Biochemist: The target is the chloroplast ATP synthase epsilon chain of Euglena gracilis: MTLDVSIIIPERVFWEKRVEEIILPTLSGQMGVLKDHIPILTGLDIGIILVRQKSSSDWTSLVVTGGFALINSNNVTILVNEAEFGSEINVEQAQISYNSSKHALEMNKDIKRKFELTLNLKKARARFQVTQLKK

The starting nanobody, numbered sequentially, is: EVQLVESGGGLVQPGGSLTLSCAASGSISSLNIRAWYRQAPGKKRELVAGITSGGSTVYADSVKGRFTISRDNAKNSVYLQMNSLRAEDTAVYYCAVHQLGSRVEQHWGQGTLVTVSS

Predicted complex (target, then binder):
């Protein structure tokens, strides 16, 4: 018995798959979910979702922004603003974006922009980090 | 056939409050998530708050502590209490239902405009 995972963005159901394990970027840290996990509703940080499908040692990675996950009865429902497969991210572009976002936050003097620039950096960092995962 | 109707939008000054309502009609599965999203001009629609059929809630960081989602199952309705409103909260607010089951289904209302301006 496995987990039924649904990843949903406002435009559509982004991805649905039966999987053995999912690792979520919760606001309090990474949370691993296997079958028969207790019911929980948790907020998600900007970060990387890792999914391991049945009969595979390979992990599928996704970068997500802002949302939450509901785990109930071996269903994992993930509602996020954006989702992107890690395999589709160009490493050079991700590194450039990460460095640029880091610089923009470091040089920022406008307190009102600090929150937006911090979120941009988190997203760019996650996009770069996902390209650095093994293969 | 699920239909969602939002109401309660309007013009409000910074620091003010507003309550949005979303009435649902039609058959909604017992396992569902009700949510508020918003779309500011030139931006993508973003999640604001969600509430499960069991009453558990989540919020976007940008609204946490200022907004409260609630539901009234007898009226098949959800609400968004918005306090300490800021110019950045100006958007069209959409009510959504995510019906959970073997397949997730999404249903959307038409939206209600909230303008926060002096």
């Amino acid at each position: 018995m496995t987990l039924d995972v649904s990843i949903i963005i406002p435009e559509r159901v982004f991805w649905e798959k039966r999987v053995e394990e999912i690792i979520l970027p919760t606001l309090s840290g990474q949370m691993g979910v296997l079958k028969d996990h207790i019911p929980i509703l948790t907020g998600l940080d900007i970060g990387i979702i890792l999914v391991r499908q049945k009969s595979s040692s390979d992990w599928t990675s996704l970068v997500v922004t802002g949302g939450f996950a509901l785990i109930n009865s071996n269903n994992v429902t993930i509602l996020v603003n954006e989702a992107e497969f890690g395999s589709e991210i160009n490493v050079e572009q991700a590194q450039i974006s990460y460095n640029s976002s880091k610089h923009a936050l470091e040089m920022n003097k406008d307190i009102k922009r600090k929150f937006e620039l911090t979120l941009n950096l988190k997203k760019a960092r996650a996009r770069f980090q996902v390209t650095q995962l093994k293969k | 056939e699920v239909q969602l109707v939002e109401s309660g939008g309007g013009l409000v000054q910074p620091g003010g409050s507003l309550t949005l309502s979303c009435a649902a009609s039609g058959s909604i599965s017992s396992l569902n998530i009700r949510a508020w999203y918003r779309q500011a001009p030139g931006k993508k629609r973003e999640l604001v708050a969600g509430i499960t059929s069991g009453g558990s809630t989540v919020y976007a960081d940008s609204v946490k502590g200022r907004f409260t989602i609630s539901r009234d199952n007898a009226k098949n309705s959800v609400y968004l209490q918005m306090n300490s409103l800021r110019a950045e909260d100006t958007a069209v607010y959409y009510c959504a239902v995510h019906q959970l089951g073997s397949r997730v289904e999404q249903h959307w209302g038409q939206g209600t405009l909230v303008t926060v301006s002096s």

Structural biologist: All the structures and binding effects here come from computation, not measurement.

Biochemist: The first step is L31N/G50V/Y59L. Binder L31 grazes target N72, G50 grazes target F68, and Y59 has no steady contact. Would this variant bind less well than the start?

Structural biologist: No, it is predicted to bind better, and becomes the incumbent. In CDR2, V50 packs against target L41 and F68, while L59 skims the latter; N31 has no steady partner. Valine plausibly fills a hydrophobic gap, though its effect isn't isolated.

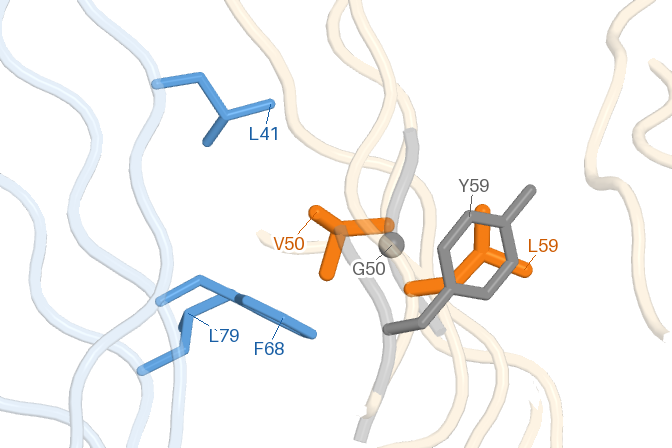
G50V/Y59L near target L41, F68 and L79, with old side chains gray, new ones orange and target residues blue. Dashes in these pictures mark polar contacts in a single prediction; the text goes by what most predictions agree on, which may be fewer bonds.

Biochemist: Binder I33, in CDR1, rests on target L70, T77 and L79, and V50 on target L41 and F68. With I33S/V50M, does the binder hold on differently?

Structural biologist: Yes, its predicted hold is far weaker. No reliable pose emerges, so contacts can't explain why. Serine may sacrifice hydrophobic packing, or methionine may crowd the site.

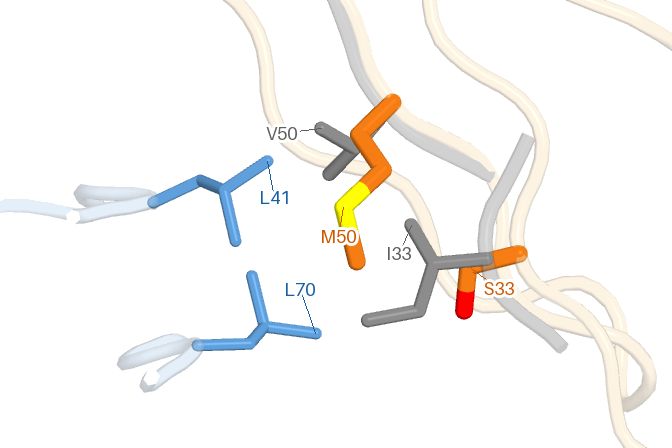
I33S/V50M near target L41 and L70, with the old binder overlaid on the new pose.

Biochemist: Binder T57 brushes target L41, and H98, in CDR3, lies against target L79. What does T57D/H98I do to the complex's strength?

Structural biologist: It strengthens the modelled complex, so both mutations carry forward. The new residues keep the same partners, and binder Q106 gains a hydrogen bond to target I9's backbone. That bond may help, but neither mutation can be credited alone.

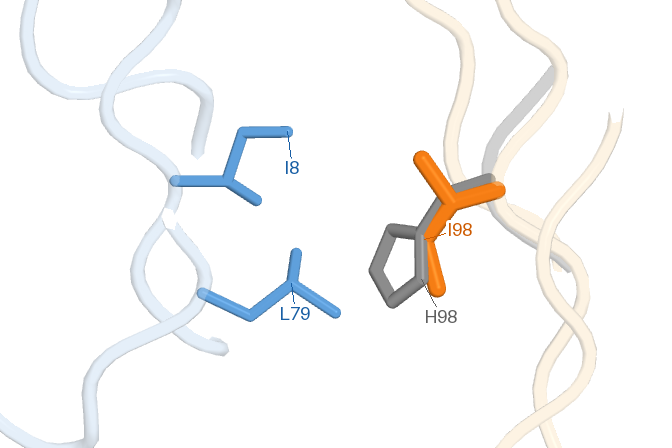
H98I beside target I8 and L79.

Biochemist: Binder V104 contacts target I8 and V13, while Q106 lies on target I8 and bonds to I9's backbone. Is V104T/Q106W predicted to be the better binder?

Structural biologist: No, predicted far worse. T104 hydrogen-bonds to target S6, and W106 covers target I8, R12 and V13, but binder I33, V50 and T52 lose some packing. Giving up valine's hydrophobic contacts and glutamine's backbone bond probably outweighs the gains.

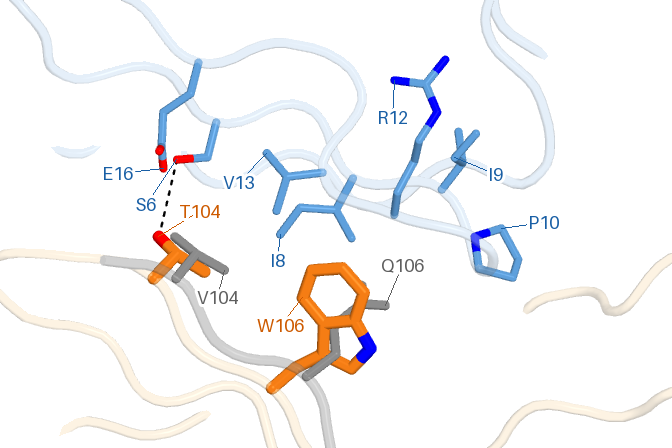
V104T/Q106W among target S6, I8, I9, R12 and V13.

Biochemist: Binder S53 has no steady contact, D57 grazes target L41, and Q106 engages target I8 and I9. Would S53T/D57T/Q106G bind less well than the incumbent?

Structural biologist: Yes, less well in the prediction. T53 and T57 behave like their predecessors, and G106 merely brushes target V13. Binder K44 gains a salt bridge to target E82 but nears the like-charged target K123. Losing glutamine's contacts may contribute, as may lost packing at binder L47, V50 and T52.

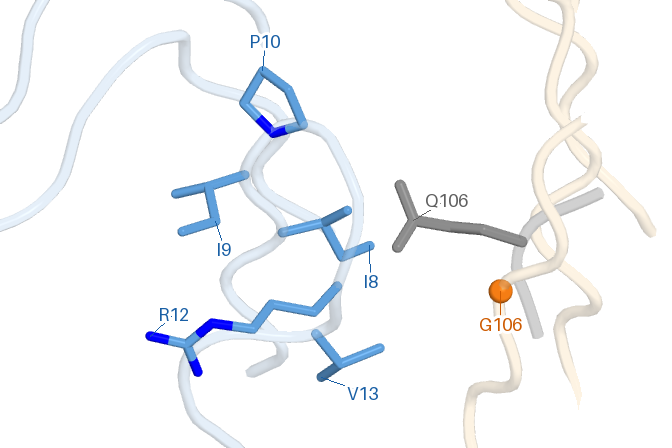
Q106G beside target I8, I9 and V13.

Biochemist: Binder S56 and D57 skim target L41, V58 sits on target L41 and F68, and I98 on target L79. Does swapping in S56L/D57H/V58A/I98H change the hold?

Structural biologist: Yes, it is predicted to hold slightly better, making this the incumbent. L56 now packs against target L41, and the other three keep their partners, though binder L100 leaves target T77. Leucine's added hydrophobic contact may account for the small gain.

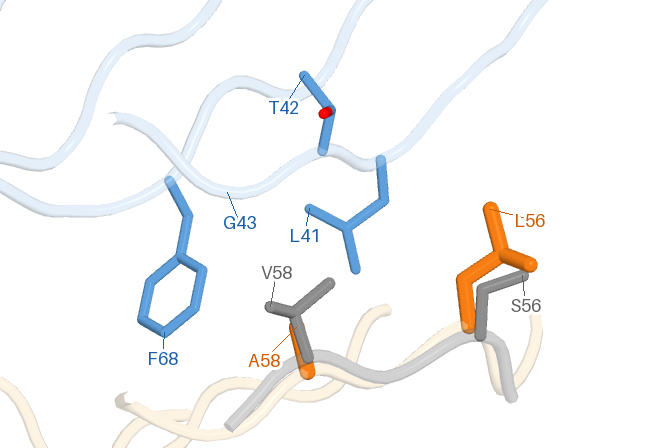
S56L/V58A near target L41 and F68.

Biochemist: Binder L56 and A58 share target L41, A58 and more faintly L59 meet target F68, and Q106 now engages target I8 and the I9 and V13 backbones. What does L56S/A58E/L59Y/Q106G do to the complex's strength?

Structural biologist: Nothing notable is predicted, so the incumbent stays. S56, E58 and Y59 retain those partners, while G106 loses steady contact. A new salt bridge from binder R103 to target E16 may compensate.

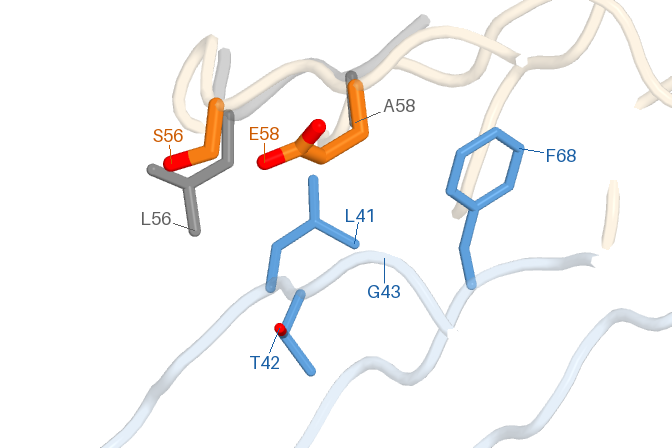
L56S/A58E near target L41, T42 and F68.

Biochemist: Binder V50 presses on target L41 and F68, H57 grazes target L41, and S102 has no steady partner. Is V50G/H57T/S102P predicted to bind better?

Structural biologist: No, predicted comparable, and it isn't kept. G50 and T57 only skim those residues, and P102 stays free. Binder L47, T52 and L56 pick up target G67, L41 and P39 respectively, perhaps offsetting the missing valine.

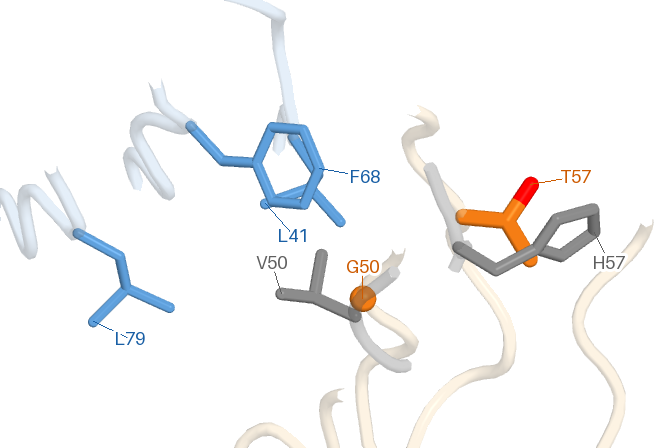
V50G/H57T near target L41, F68 and L79.

Biochemist: V50G/Q106G removes the side chain on target L41 and F68, and the one engaging target I8, I9 and V13. Would it bind less well?

Structural biologist: Yes, predicted binding is weaker. G50 makes only glancing contact, G106 has nothing steady, and binder L56 shifts from target L41 to I40. Each glycine is tolerated in some other combination, so losing both side chains may be too much to absorb.

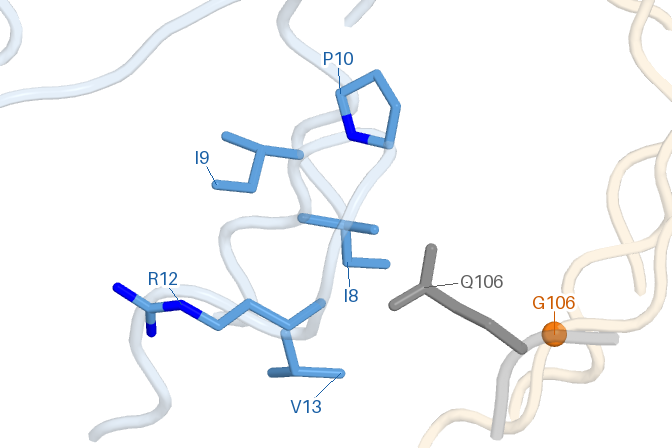
Q106G alongside target I8, I9, P10 and V13.

Biochemist: Binder I33 covers target L70, T77 and L79, V50 meets target L41 and F68, and H98 target L79. With I33L/V50G/H98F, does the hold change?

Structural biologist: Yes, the modelled hold loosens. L33 keeps both leucines but loses target T77, and G50's contacts become faint. F98 adds target I8, while binder Q106 loses its packing there. Reshaped hydrophobic side chains may fit less snugly, though the blame can't be apportioned.

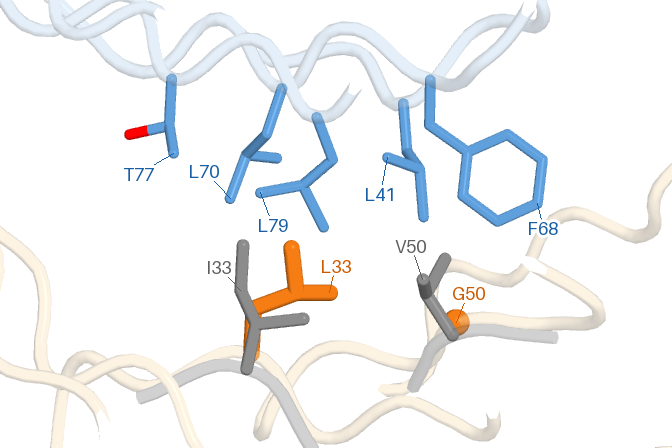
I33L/V50G among target L41, F68, L70, T77 and L79.

Biochemist: Binder L56 and, lightly, H57 touch target L41; A58 meets target L41 and F68, and Q106 target I8, I9 and V13. How does L56S/H57T/A58E/Q106G affect the complex's strength?

Structural biologist: Not notably in the prediction, so the incumbent stands. The CDR2 residues keep their partners, E58 adds target T42, and G106 disengages. Binder T52 gains target L41, and L100 gains target T77. L56S/A58E again accompanies a tolerated Q106G, suggesting that the pair compensates.

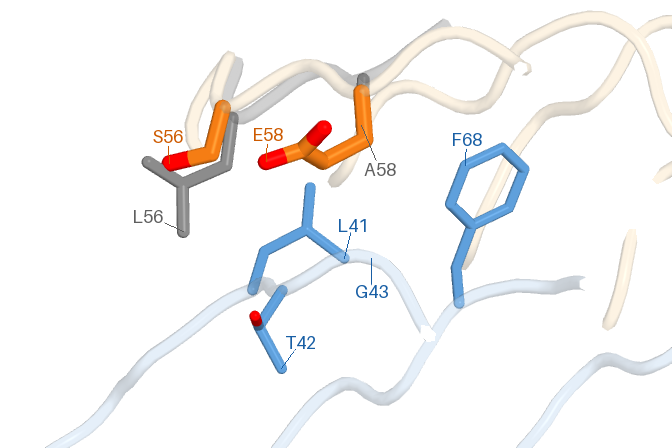
L56S/A58E beside target L41, T42, G43 and F68.

Biochemist: Binder V50 and A58 both rest on target L41 and F68, and L59 brushes the latter. Is V50G/A58V/L59Y the better predicted binder?

Structural biologist: No, predicted far worse. V58 adds target T42, but G50 hardly reaches its partners and Y59 loses contact. Binder framework residues Y37 and R45 also come off target P10, so redistributing bulk in CDR2 may shift how the whole binder sits.

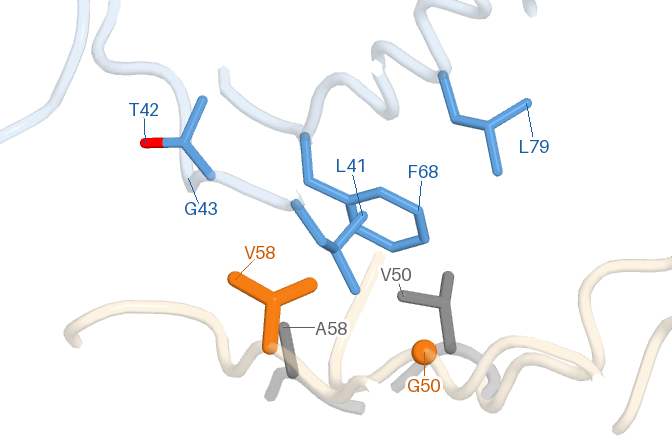
V50G/A58V near target L41, T42 and F68.

Biochemist: Binder L59 skims target F68, H98 lies on target L79, and Q106 engages target I8, I9 and V13. Would L59M/H98L/Q106Y bind less well?

Structural biologist: Yes, it is expected to. M59 still skims, L98 adds target I8, and Y106 bonds to the backbones of target P10, E11 and R12 while lying against R12. Binder I33, R45 and V104 each lose packing, so accommodating tyrosine may disturb the wider fit.

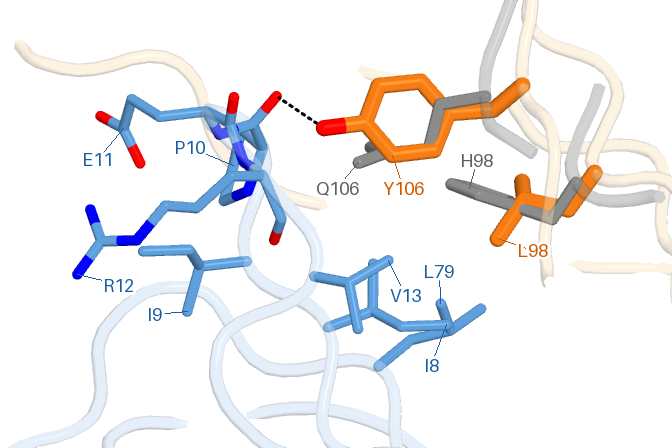
H98L/Q106Y among target I8, P10, E11, R12 and L79.

Biochemist: Binder V50 contacts target L41 and F68, which binder H57 and L59 respectively graze, and E105 has no steady partner. Does V50G/H57T/L59Y/E105K hold on any differently?

Structural biologist: Not really; the predicted hold is similar, and the incumbent stays. G50, T57 and Y59 touch lightly, and K105 stays free. Binder L56 gains target P39 and I40, possibly compensating. Both variants that tolerate V50G carry H57T, though threonine's faint contact doesn't explain why.

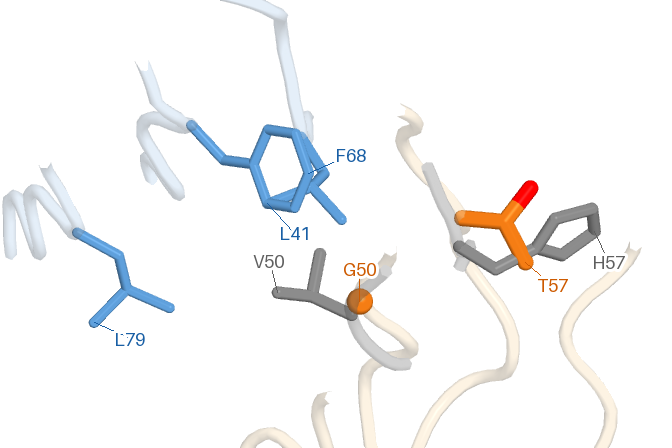
V50G/H57T beside target L41 and F68.

Biochemist: Binder H57 brushes target L41, L59 brushes target F68, H98 rests on target L79, and S102 is unengaged. What does H57F/L59I/H98W/S102H do to the complex's strength?

Structural biologist: Nothing notable, as computed, so it isn't adopted. F57 and I59 remain peripheral, and H102 free. W98 adds target I8, but binder V104 and Q106 lose their packing there, so tryptophan seems to trade contacts with its neighbors.

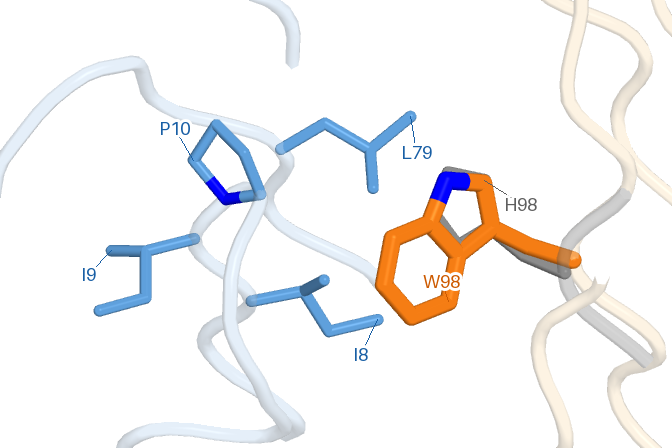
H98W near target I8, I9, P10 and L79.

Biochemist: Which design is best overall?

Structural biologist: The incumbent from step six, predicted to bind far better than the start. It carries L31N/G50V/S56L/T57H/V58A/Y59L: EVQLVESGGGLVQPGGSLTLSCAASGSISSNNIRAWYRQAPGKKRELVAVITSGGLHALADSVKGRFTISRDNAKNSVYLQMNSLRAEDTAVYYCAVHQLGSRVEQHWGQGTLVTVSS

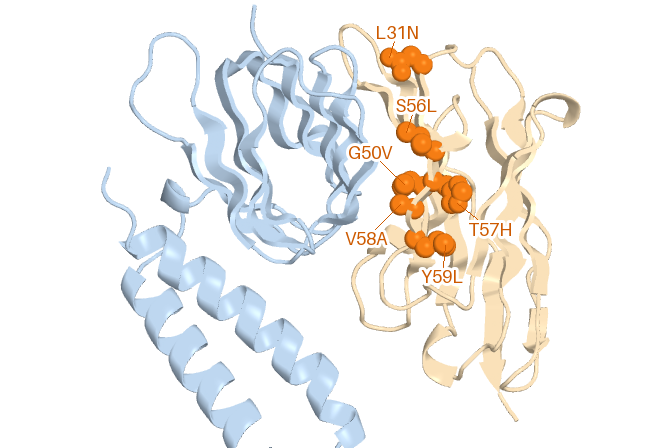
The final complex, with the target pale blue, the binder pale orange and side chains differing from the start as orange spheres.

Biochemist: What does this target want from a binder?

Structural biologist: The predictions favor closely fitted aliphatic side chains over target L41, F68, L70 and L79: isoleucine at binder position 33, valine at 50 and leucine at 47. Leucine at 56 with alanine at 58 suits this patch, though serine with glutamate also appears acceptable. Position 98 accepts several side chains against target L79.

On the strands around target P10, they favor hydrophobic binder V104 against target I8 and V13, and binder Q106 hydrogen-bonding to the backbone. Binder Y37, R45 and W108 surround that proline, and K44 pairs with target E82, though these framework residues, like L47, are never varied.

The changes to avoid, all judged in combinations, are replacing binder I33, putting a large aromatic at 106, and pairing glycine at 50 with Q106G or A58V/L59Y. New contacts bring little predicted benefit when they displace existing packing.